# Designing a minibinder against a bacterial DUF72 protein

The target is a bacterial DUF72 domain-containing protein, possibly a single domain of it. Its site is an exposed β-strand, with helices on one side and an aromatic patch on the other.

Target: MVEFRHGSWTTDETFGLLRKLGVAYCSVDEPRLPNLPPPVVRVTAPIAYVRFHGRNRQKWWTHAEAWERYDSLYSEAELLEWVPRIRALADATQKCYAFFNNHARGQAAKNAQMLSQLLSTG

Starting binder: GPFSLSGAIPAPGEDLVVVMVTSDGRVQVLRLTDEQAERLAELYEEADEEEIDRLLEEVAAEQ

Co-folded model of the target and the binder:
Amino acid sequence: MVEFRHGSWTTDETFGLLRKLGVAYCSVDEPRLPNLPPPVVRVTAPIAYVRFHGRNRQKWWTHAEAWERYDSLYSEAELLEWVPRIRALADATQKCYAFFNNHARGQAAKNAQMLSQLLSTG
Amino acid sequence: GPFSLSGAIPAPGEDLVVVMVTSDGRVQVLRLTDEQAERLAELYEEADEEEIDRLLEEVAAEQ
């Protein structure tokens, strides 16, 4: 599995190579800022991966500590955007793993439980 | 490299939680111990998909 940190890798050529190698593309959610990967979902391997970094646009590049970049809580509406994407990934693979990187103050665990509930009720 | 786990490992007293969705629509919340979270962070840096899946399946079976 591979997660890119720059949007320049988000190309059909990259996805074609990953599929040929059987390496999973890790889909990401993060602020919509220049040069960051967009929230593209692609199936390139038998298992799908998604990683949520939070949408802390204000502190993404300007913070005292690295963890502050991820100090963000997803809303229900923000997670609902991902429900159909995650279901599509899971349907096209064996399974989908979703990871939350916004750990401060228990936010990652809270958001994981919220996402699980949304996925279970649809 | 292209991976960073700064902020990926929770602070002391906070659980690392992974959501698993299977092709048949089952949803499971996986809670990792500190040891399992450290192992996951290592496997993530190595980009070792097979071992990531093996670790998370073991966590799933324990619940």
């Amino acid at each position: 599995m591979v997660e890119f940190r720059h949007g320049s890798w988000t190309t059909d050529e990259t996805f074609g190579l990953l599929r040929k190698l059987g390496v999973a593309y890790c889909s990401v959610d993060e602020p919509r800022l220049p040069n960051l990967p967009p929230p593209v979902v692609r199936v390139t391997a038998p298992i799908a991966y998604v990683r949520f970094h939070g949408r802390n646009r204000q502190k993404w590049w300007t913070h005292a500590e690295a963890w502050e970049r991820y100090d963000s809580l997803y809303s229900e509406a923000e997670l609902l955007e991902w429900v159909p994407r995650i279901r599509a990934l899971a349907d096209a693979t064996q399974k989908c793993y979703a990871f939350f990187n916004n750990h401060a103050r228990g936010q990652a665990a809270k958001n994981a439980q919220m996402l699980s509930q949304l996925l279970s009720t649809g | 490299g292209p991976f960073s786990l700064s902020g990926a490992i929770p602070a002391p007293g906070e659980d690392l939680v992974v959501v698993m969705v299977t092709s048949d629509g089952r949803v499971q919340v996986l809670r990792l111990t500190d040891e399992q979270a450290e192992r996951l962070a290592e496997l993530y840096e190595e980009a070792d998909e097979e071992e990531i899946d093996r670790l998370l399946e073991e966590v799933a079976a324990e619940q």

The 63-residue binder pairs its first strand with the backbone of target C96 and A98, while its helices cover target Y49, Y97 and F99. All structures and binding changes here come from computer modelling of the interface, not from measurement. Mutations are always in the binder, and target residues are labelled as such.

## The paired strand and its surroundings

Round 1 makes L5M, S6A, V19Y and L40F. Strand residue V19 rests on target A112 and S116, and helix residue L40 on target F99. The calculation strongly disfavors the set. Y19 keeps its backbone pairing and reaches target F100, L115 and L119, but L56 loses target F99. The larger rings may disturb how the binder sits.

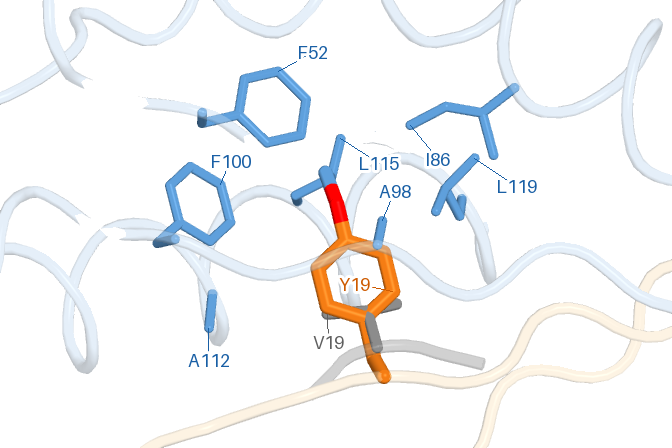
V19Y, with the old side chain gray, the new one orange, and target residues including A98, F100 and L115 blue. These views use one predicted model apiece and draw its polar contacts as dashes; some don't hold up in repeat predictions, and the text doesn't count them.

Round 2 tries D15Q, L16E and L30F, at positions that only graze target A109, H103 and Y97, respectively. The prediction hardly moves. E16 hydrogen-bonds to target H103, and F30 settles on target Y97 as V18 leaves it, perhaps an even trade.

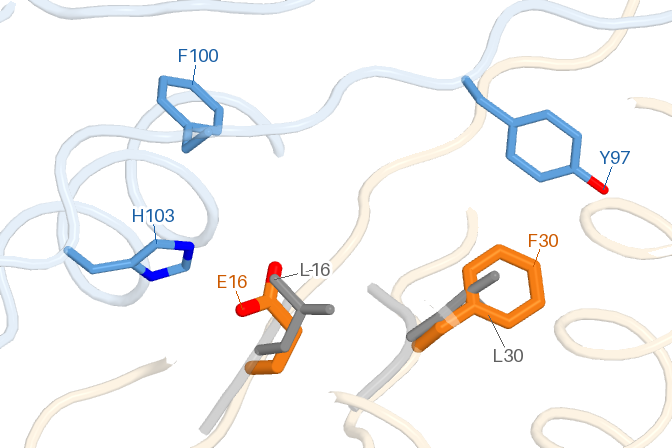
L16E and L30F with target Y97, F100 and H103.

Round 3 combines A8Q, I9K and E49P. Loop residues A8 and I9 lie by target H103, while E49, in the second helix, hydrogen-bonds to the backbone of target M1 and A24. This variant is disfavored. Q8 gains packing on target W67 and Y70, but P49 trades the glutamate's bonds for a backbone bond to target Y49. Proline's rigidity may be a poor fit here.

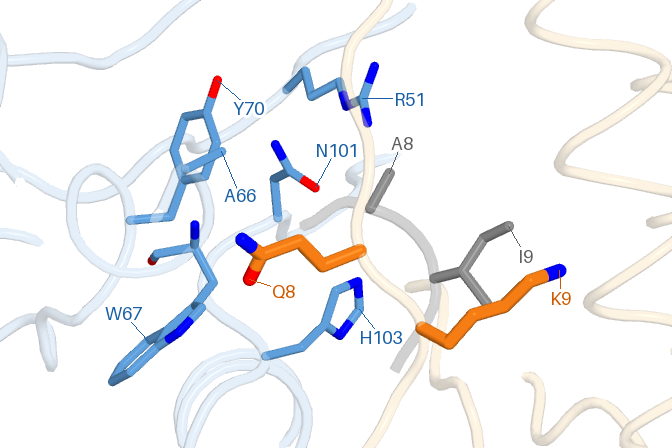
A8Q and I9K with target W67, Y70, N101 and H103.

Round 4 brings S6F, V21I, E49P and D53S. V21 sits against target I86 and A90, and D53 forms a salt bridge with target K95 and a hydrogen bond with target Y97. The result is heavily disfavored. No reliable binding arrangement emerges, so contacts cannot identify the cause.

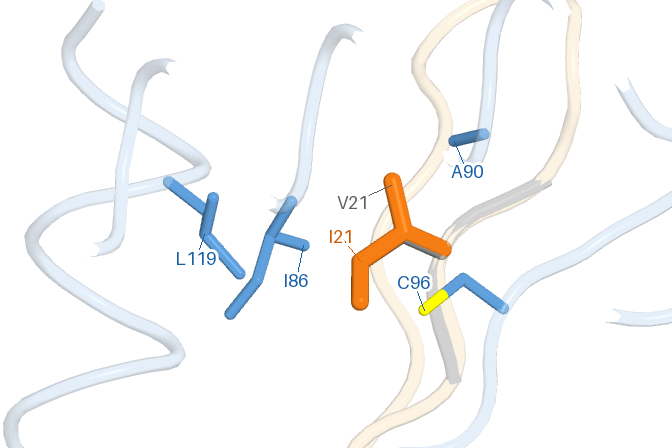
V21I with target I86, A90, C96 and L119.

In round 5 the mutations are S6G, V19A, R31A and L56M. V19 faces the target's helix, R31 brushes target Q113, and L56 spans target Y97 and F99. The calculation disfavors this by a wide margin. A19 retains only its backbone pairing, and M56 loses target F99, suggesting poorer hydrophobic packing on both faces of the strand.

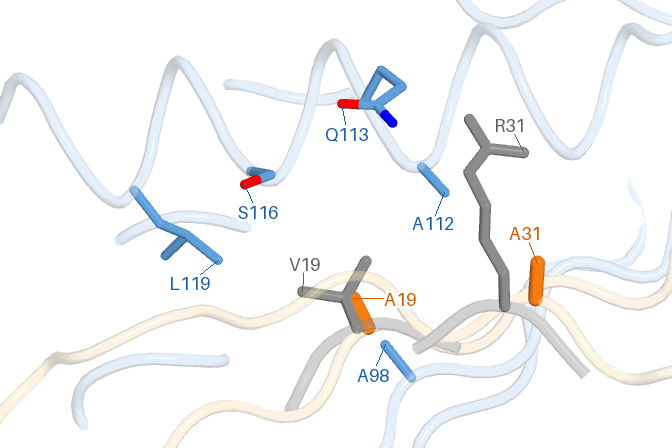
V19A and R31A with target A98, A112, Q113 and S116.

Round 6, still built on the starting binder, makes S6D, V27I and A47G. S6 has no lasting partner, V27 in the second strand touches target S116 and L119, and A47, between the helices, skims target M1. The calculation favors the combination, making it the best design so far. D6 hydrogen-bonds to target Y70, the larger I27 also reaches target S120, and G47 pairs with the backbone of target M1. Glycine's flexibility plausibly allows that approach, though no mutation is tested alone. All three carry forward.

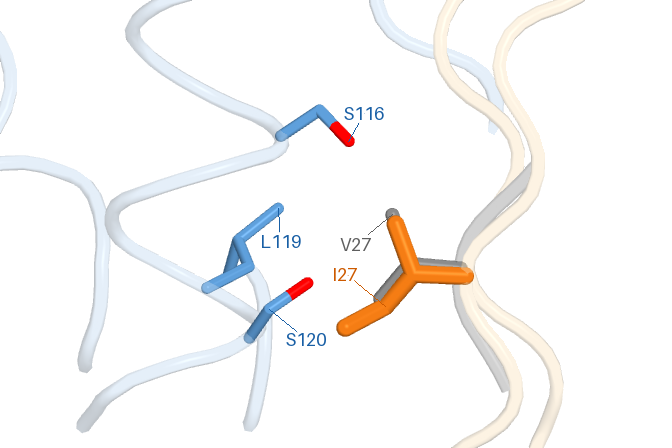
V27I with target S116, L119 and S120.

## Around the target's N-terminus

Round 7 introduces P2D, F3W, E49P and L56M. P2 and F3 lie along the target's first residues, E49 holds target M1 and A24, and L56 covers the aromatic patch. The set is strongly disfavored. Of the N-terminal packing, only W3 on target E3 remains. P49 leaves target M1 and M56 again loses target F99, so several losses probably add up.

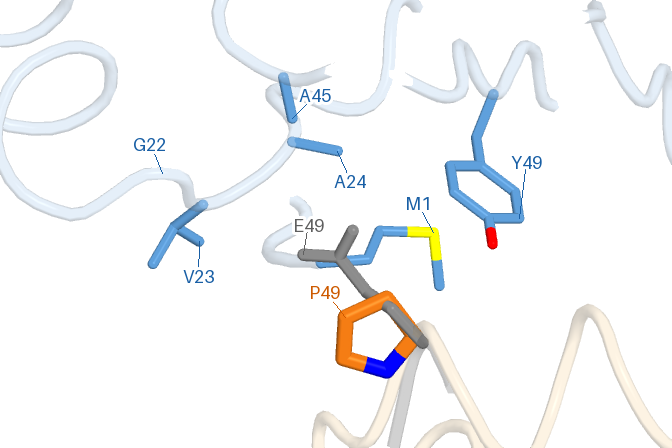
E49P with target M1, A24 and Y49.

Round 8 tests D6M, V17I, V18F and E49D. D6 bonds to target Y70, V17 meets target A109 and A112, and V18 meets target Y97 and F99. The calculation disfavors the change. The enlarged strand residues keep their partners, but M6 leaves target Y70, D49 misses target A24, and G47 loses its backbone bond. Extra bulk on the strand may shift the binder.

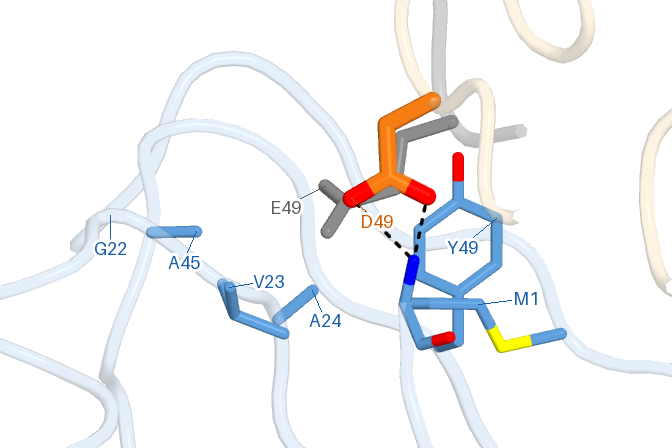
E49D with target M1, A24 and Y49.

Round 9 makes L5E, V19Q and E49Q. Beforehand, L5 grazes target R51, V19 rests on target A112, and E49 bonds to the target backbone. The variant is neither favored nor disfavored. Q19 keeps its packing and hydrogen-bonds to target A112 and S116, which may compensate for burying an amide. Q49 preserves the glutamate's bonds, suggesting that its charge is dispensable.

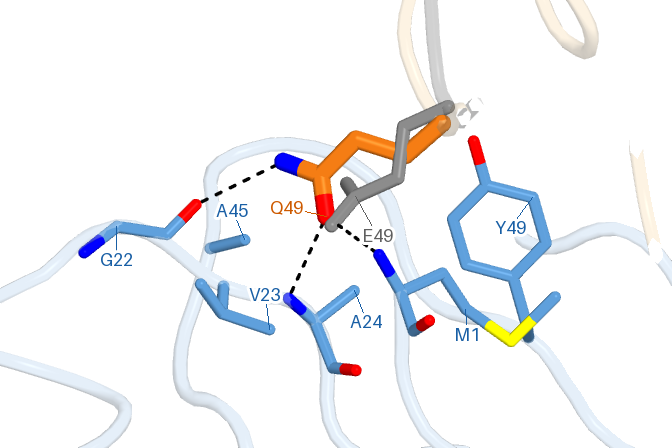
E49Q with target M1, G22, A24 and Y49.

## The aromatic patch and adjoining loops

Round 10 combines F3P, V18I, M20F and G47A. F3 covers target M1, V2 and E3, V18 and M20 share target Y97, and G47 pairs with target M1. This is sharply disfavored. P3 disengages, A47 loses the backbone bond, and D53 stops packing on target Y97. Since I18 and F20 stay in contact, the losses at the target's N-terminus are plausible contributors.

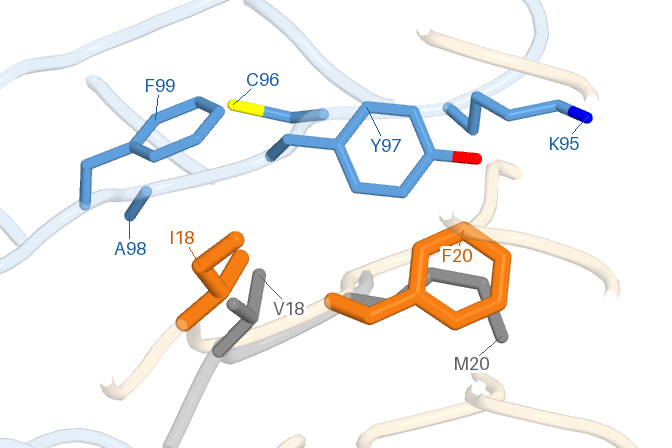
V18I and M20F with target K95, Y97 and F99.

Round 11 tries G7Q, V18M and E49V. G7 lies lightly against target N101 and H103, and V18 bridges target Y97 and F99. The calculation strongly disfavors the result. M18 keeps only target F99, V49 cannot make side-chain hydrogen bonds, and G47, D53 and L56 all shed contacts. Compact valine at 18 may help the second helix seat beside it.

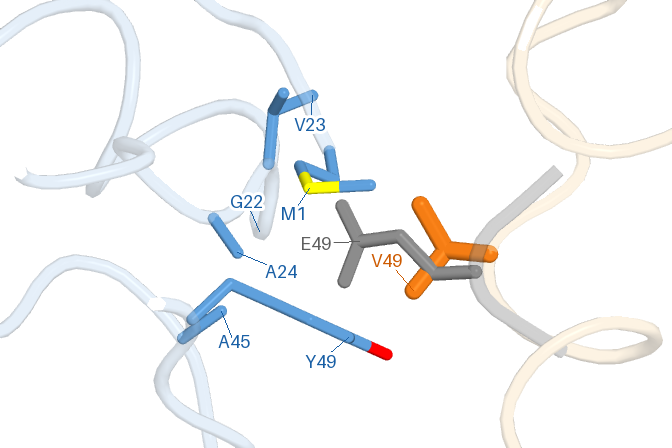
E49V with target M1, A24 and Y49.

Round 12 makes V21A, I52L, D53S and L56F. V21 fills the space by target I86 and A90, while the other three line the second helix, facing the aromatic patch. The set is disfavored. A21 keeps its backbone bond without the packing, S53 loses the salt bridge, and F56 swaps target F99 for target Y49. L40 also leaves target F99, so reduced hydrophobic cover is a likely cost.

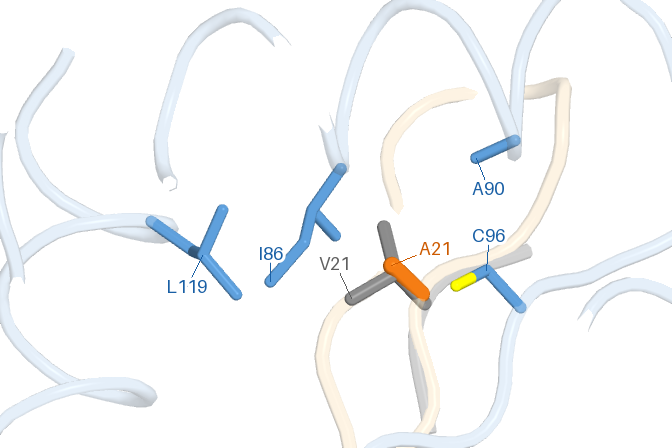
V21A with target I86, A90 and C96.

Round 13 brings D6E, A8V, L30Y and D53S. D6 bonds to target Y70, the A8 backbone to target N101 and H103, and D53 to target K95 and Y97. The calculation shows no real preference. E6 forms a salt bridge with target R69, V8 keeps the backbone bonds, and Y30 closes onto target Y97. The gains may offset the weak contact of S53, or the aspartate may be less important than it looks.

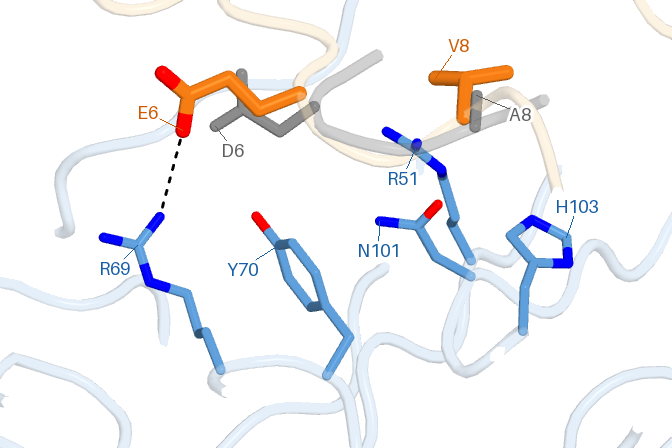
D6E and A8V with target R69, Y70, N101 and H103.

Round 14 joins F3L and V18I to the reversions I27V and G47A. F3 and G47 hold the target's N-terminus, V18 sits on the aromatic patch, and I27 reaches target S120. The variant comes out disfavored. L3 only brushes target E3, and both reversions surrender the contacts gained in round 6. That supports their value without isolating either.

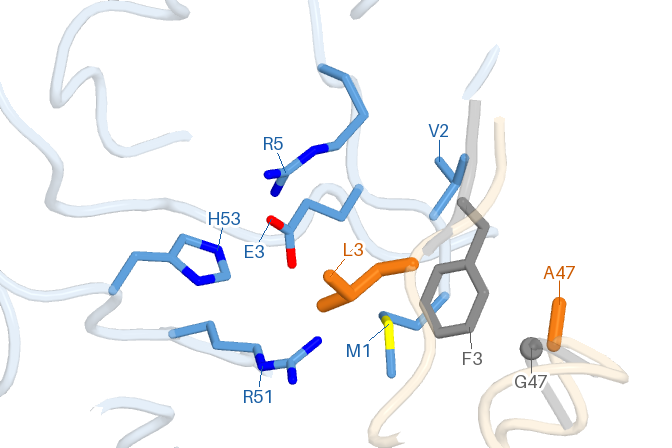
F3L and G47A with target M1, V2 and E3.

## The second helix and the rim of the site

Round 15 tests P10Y, E49S, D53E and L56A. P10 touches target H103, and the helix residues run from target M1 across to target K95 and F99. The calculation heavily disfavors this set. Y10 stays on target H103, but S49 loses its packing, E53 misses the salt bridge despite its charge, and A56 falls short of target F99. Side-chain length appears to matter along this helix.

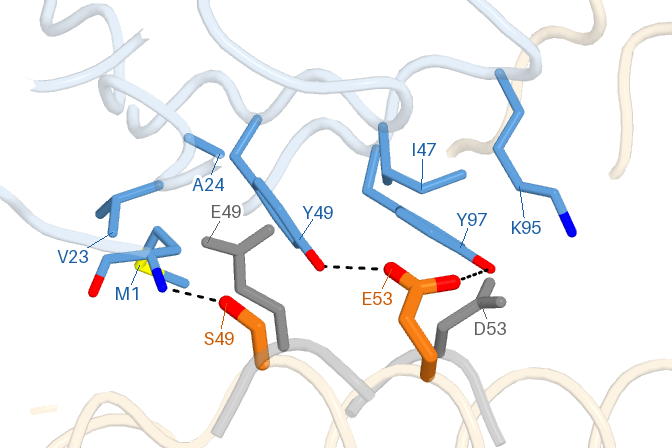
E49S and D53E with target M1, Y49, K95 and Y97.

Round 16 makes E14Y, L40P, E49R and D53T. E14 hovers near target H103, L40 rests on target F99, and E49 and D53 supply polar contacts. The variant is strongly disfavored, and the model cannot place it with confidence. Proline may disrupt the first helix, but there are no dependable contacts to check this against.

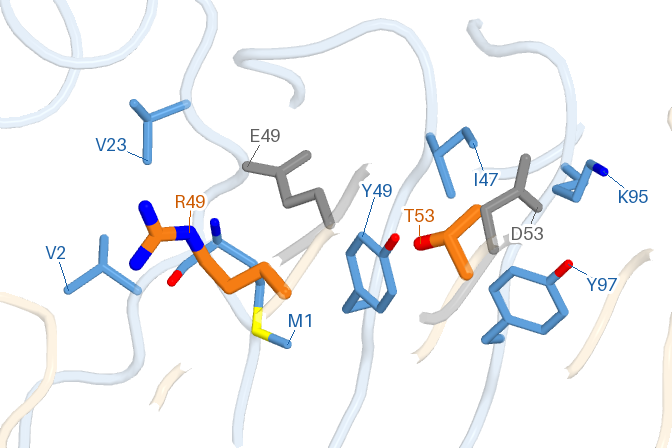
E49R and D53T, laid onto the earlier design's pose, with target M1, Y49, K95 and Y97.

Round 17 combines G7R, L16M, S23R and E49A. G7 and L16 make little or no contact, loop residue S23 pairs with the backbone of target Q94, and E49 bonds to target M1 and A24. Favored by the calculation, this becomes the best design so far, and all four mutations carry forward. R23 keeps the pairing, lies along target D91 and Q94, and hydrogen-bonds to the backbone of target T93. A long, positive side chain plausibly suits that polar, acidic rim. M16 gains target H103, while R7 finds no stable partner. A49 gives up the glutamate's bonds but still nestles against target M1 and Y49, adding a backbone bond to the latter. The credit belongs to the set.

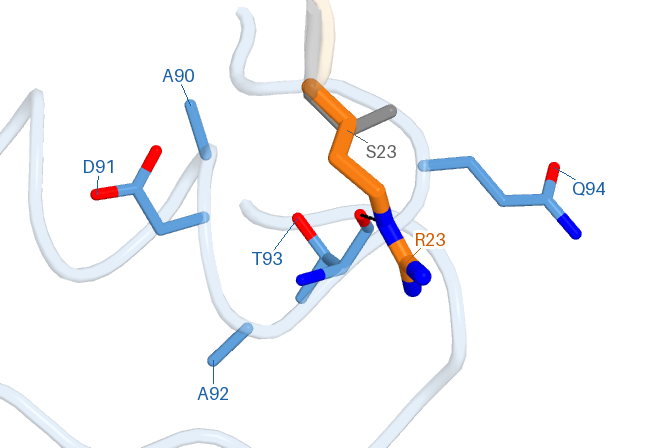
S23R with target D91, T93 and Q94.

Round 18 tries R7K, A8Q and D53Q. R7 is free, A8 skims target H103, and D53 engages target I47, K95 and Y97. The calculation disfavors it strongly. Q53 keeps only target I47, A49 loses target Y49, and K7 pairs with target E3 but approaches the positive target R51. Repulsion and a poorly seated helix may both contribute.

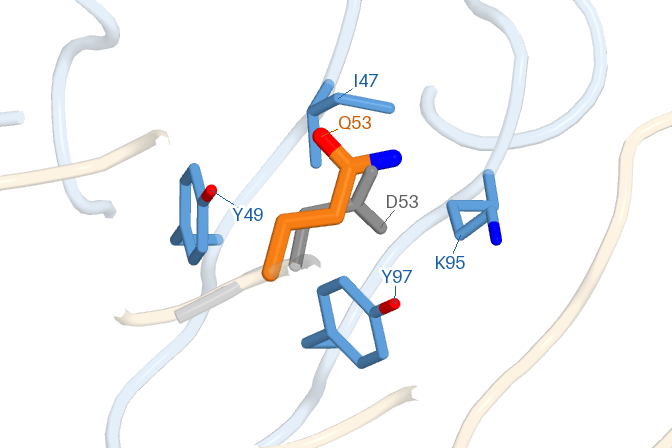
D53Q with target I47, Y49, K95 and Y97.

Round 19 makes D6M, V19A, M20S and L56V. D6 now has only glancing contacts, whereas V19 rests on target A112, M20 on target K95 and Y97, and L56 on target Y97 and F99. The combination is heavily disfavored. No trustworthy complex is predicted, so the cost of shrinking these central side chains can only be inferred.

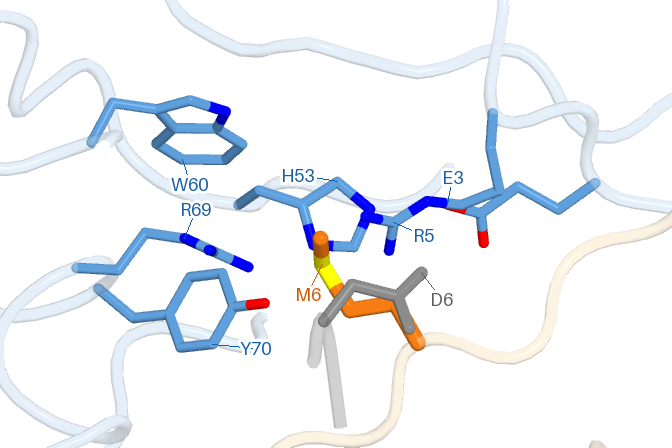
D6M with target R5, R69 and Y70.

## What this target wants from a binder

The overall best is the round 17 design, carrying S6D, G7R, L16M, S23R, V27I, A47G and E49A. The calculation strongly favors it over the start and predicts its interface with confidence.

Final binder: GPFSLDRAIPAPGEDMVVVMVTRDGRIQVLRLTDEQAERLAELYEEGDAEEIDRLLEEVAAEQ

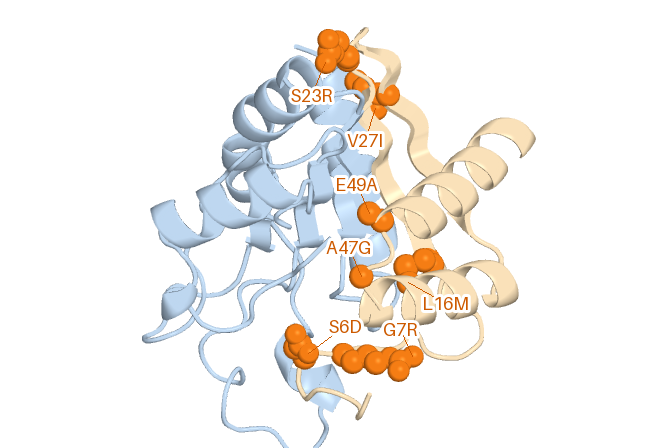
The final complex, with the target pale blue, the binder pale orange and the side chains that differ from the start as orange spheres.

The predictions favor a strand paired with target C96 and A98, with compact valines at 17, 18, 19 and 21 and methionine at 20. Glutamine appears tolerable at 19. Over the aromatic patch they favor keeping L40, Y44 and especially L56, whose replacements lose target F99 wherever a complex can be modelled. Aspartate at 53 fits target K95 and Y97, although serine passes in one combination.

At the edges, the favored sets place isoleucine at 27 against the target's helix, glycine at 47 beside its N-terminus, arginine at 23 near target D91, and methionine at 16 on target H103. Position 49 needs no charge, with alanine and glutamine both accommodated.

The predictions argue against proline in the helices, larger residues at 18, alanine at 19 or 21, tyrosine at 19, longer side chains at 53, and replacing F3 or L56. Because every round changes several residues, these are patterns across combinations rather than isolated effects.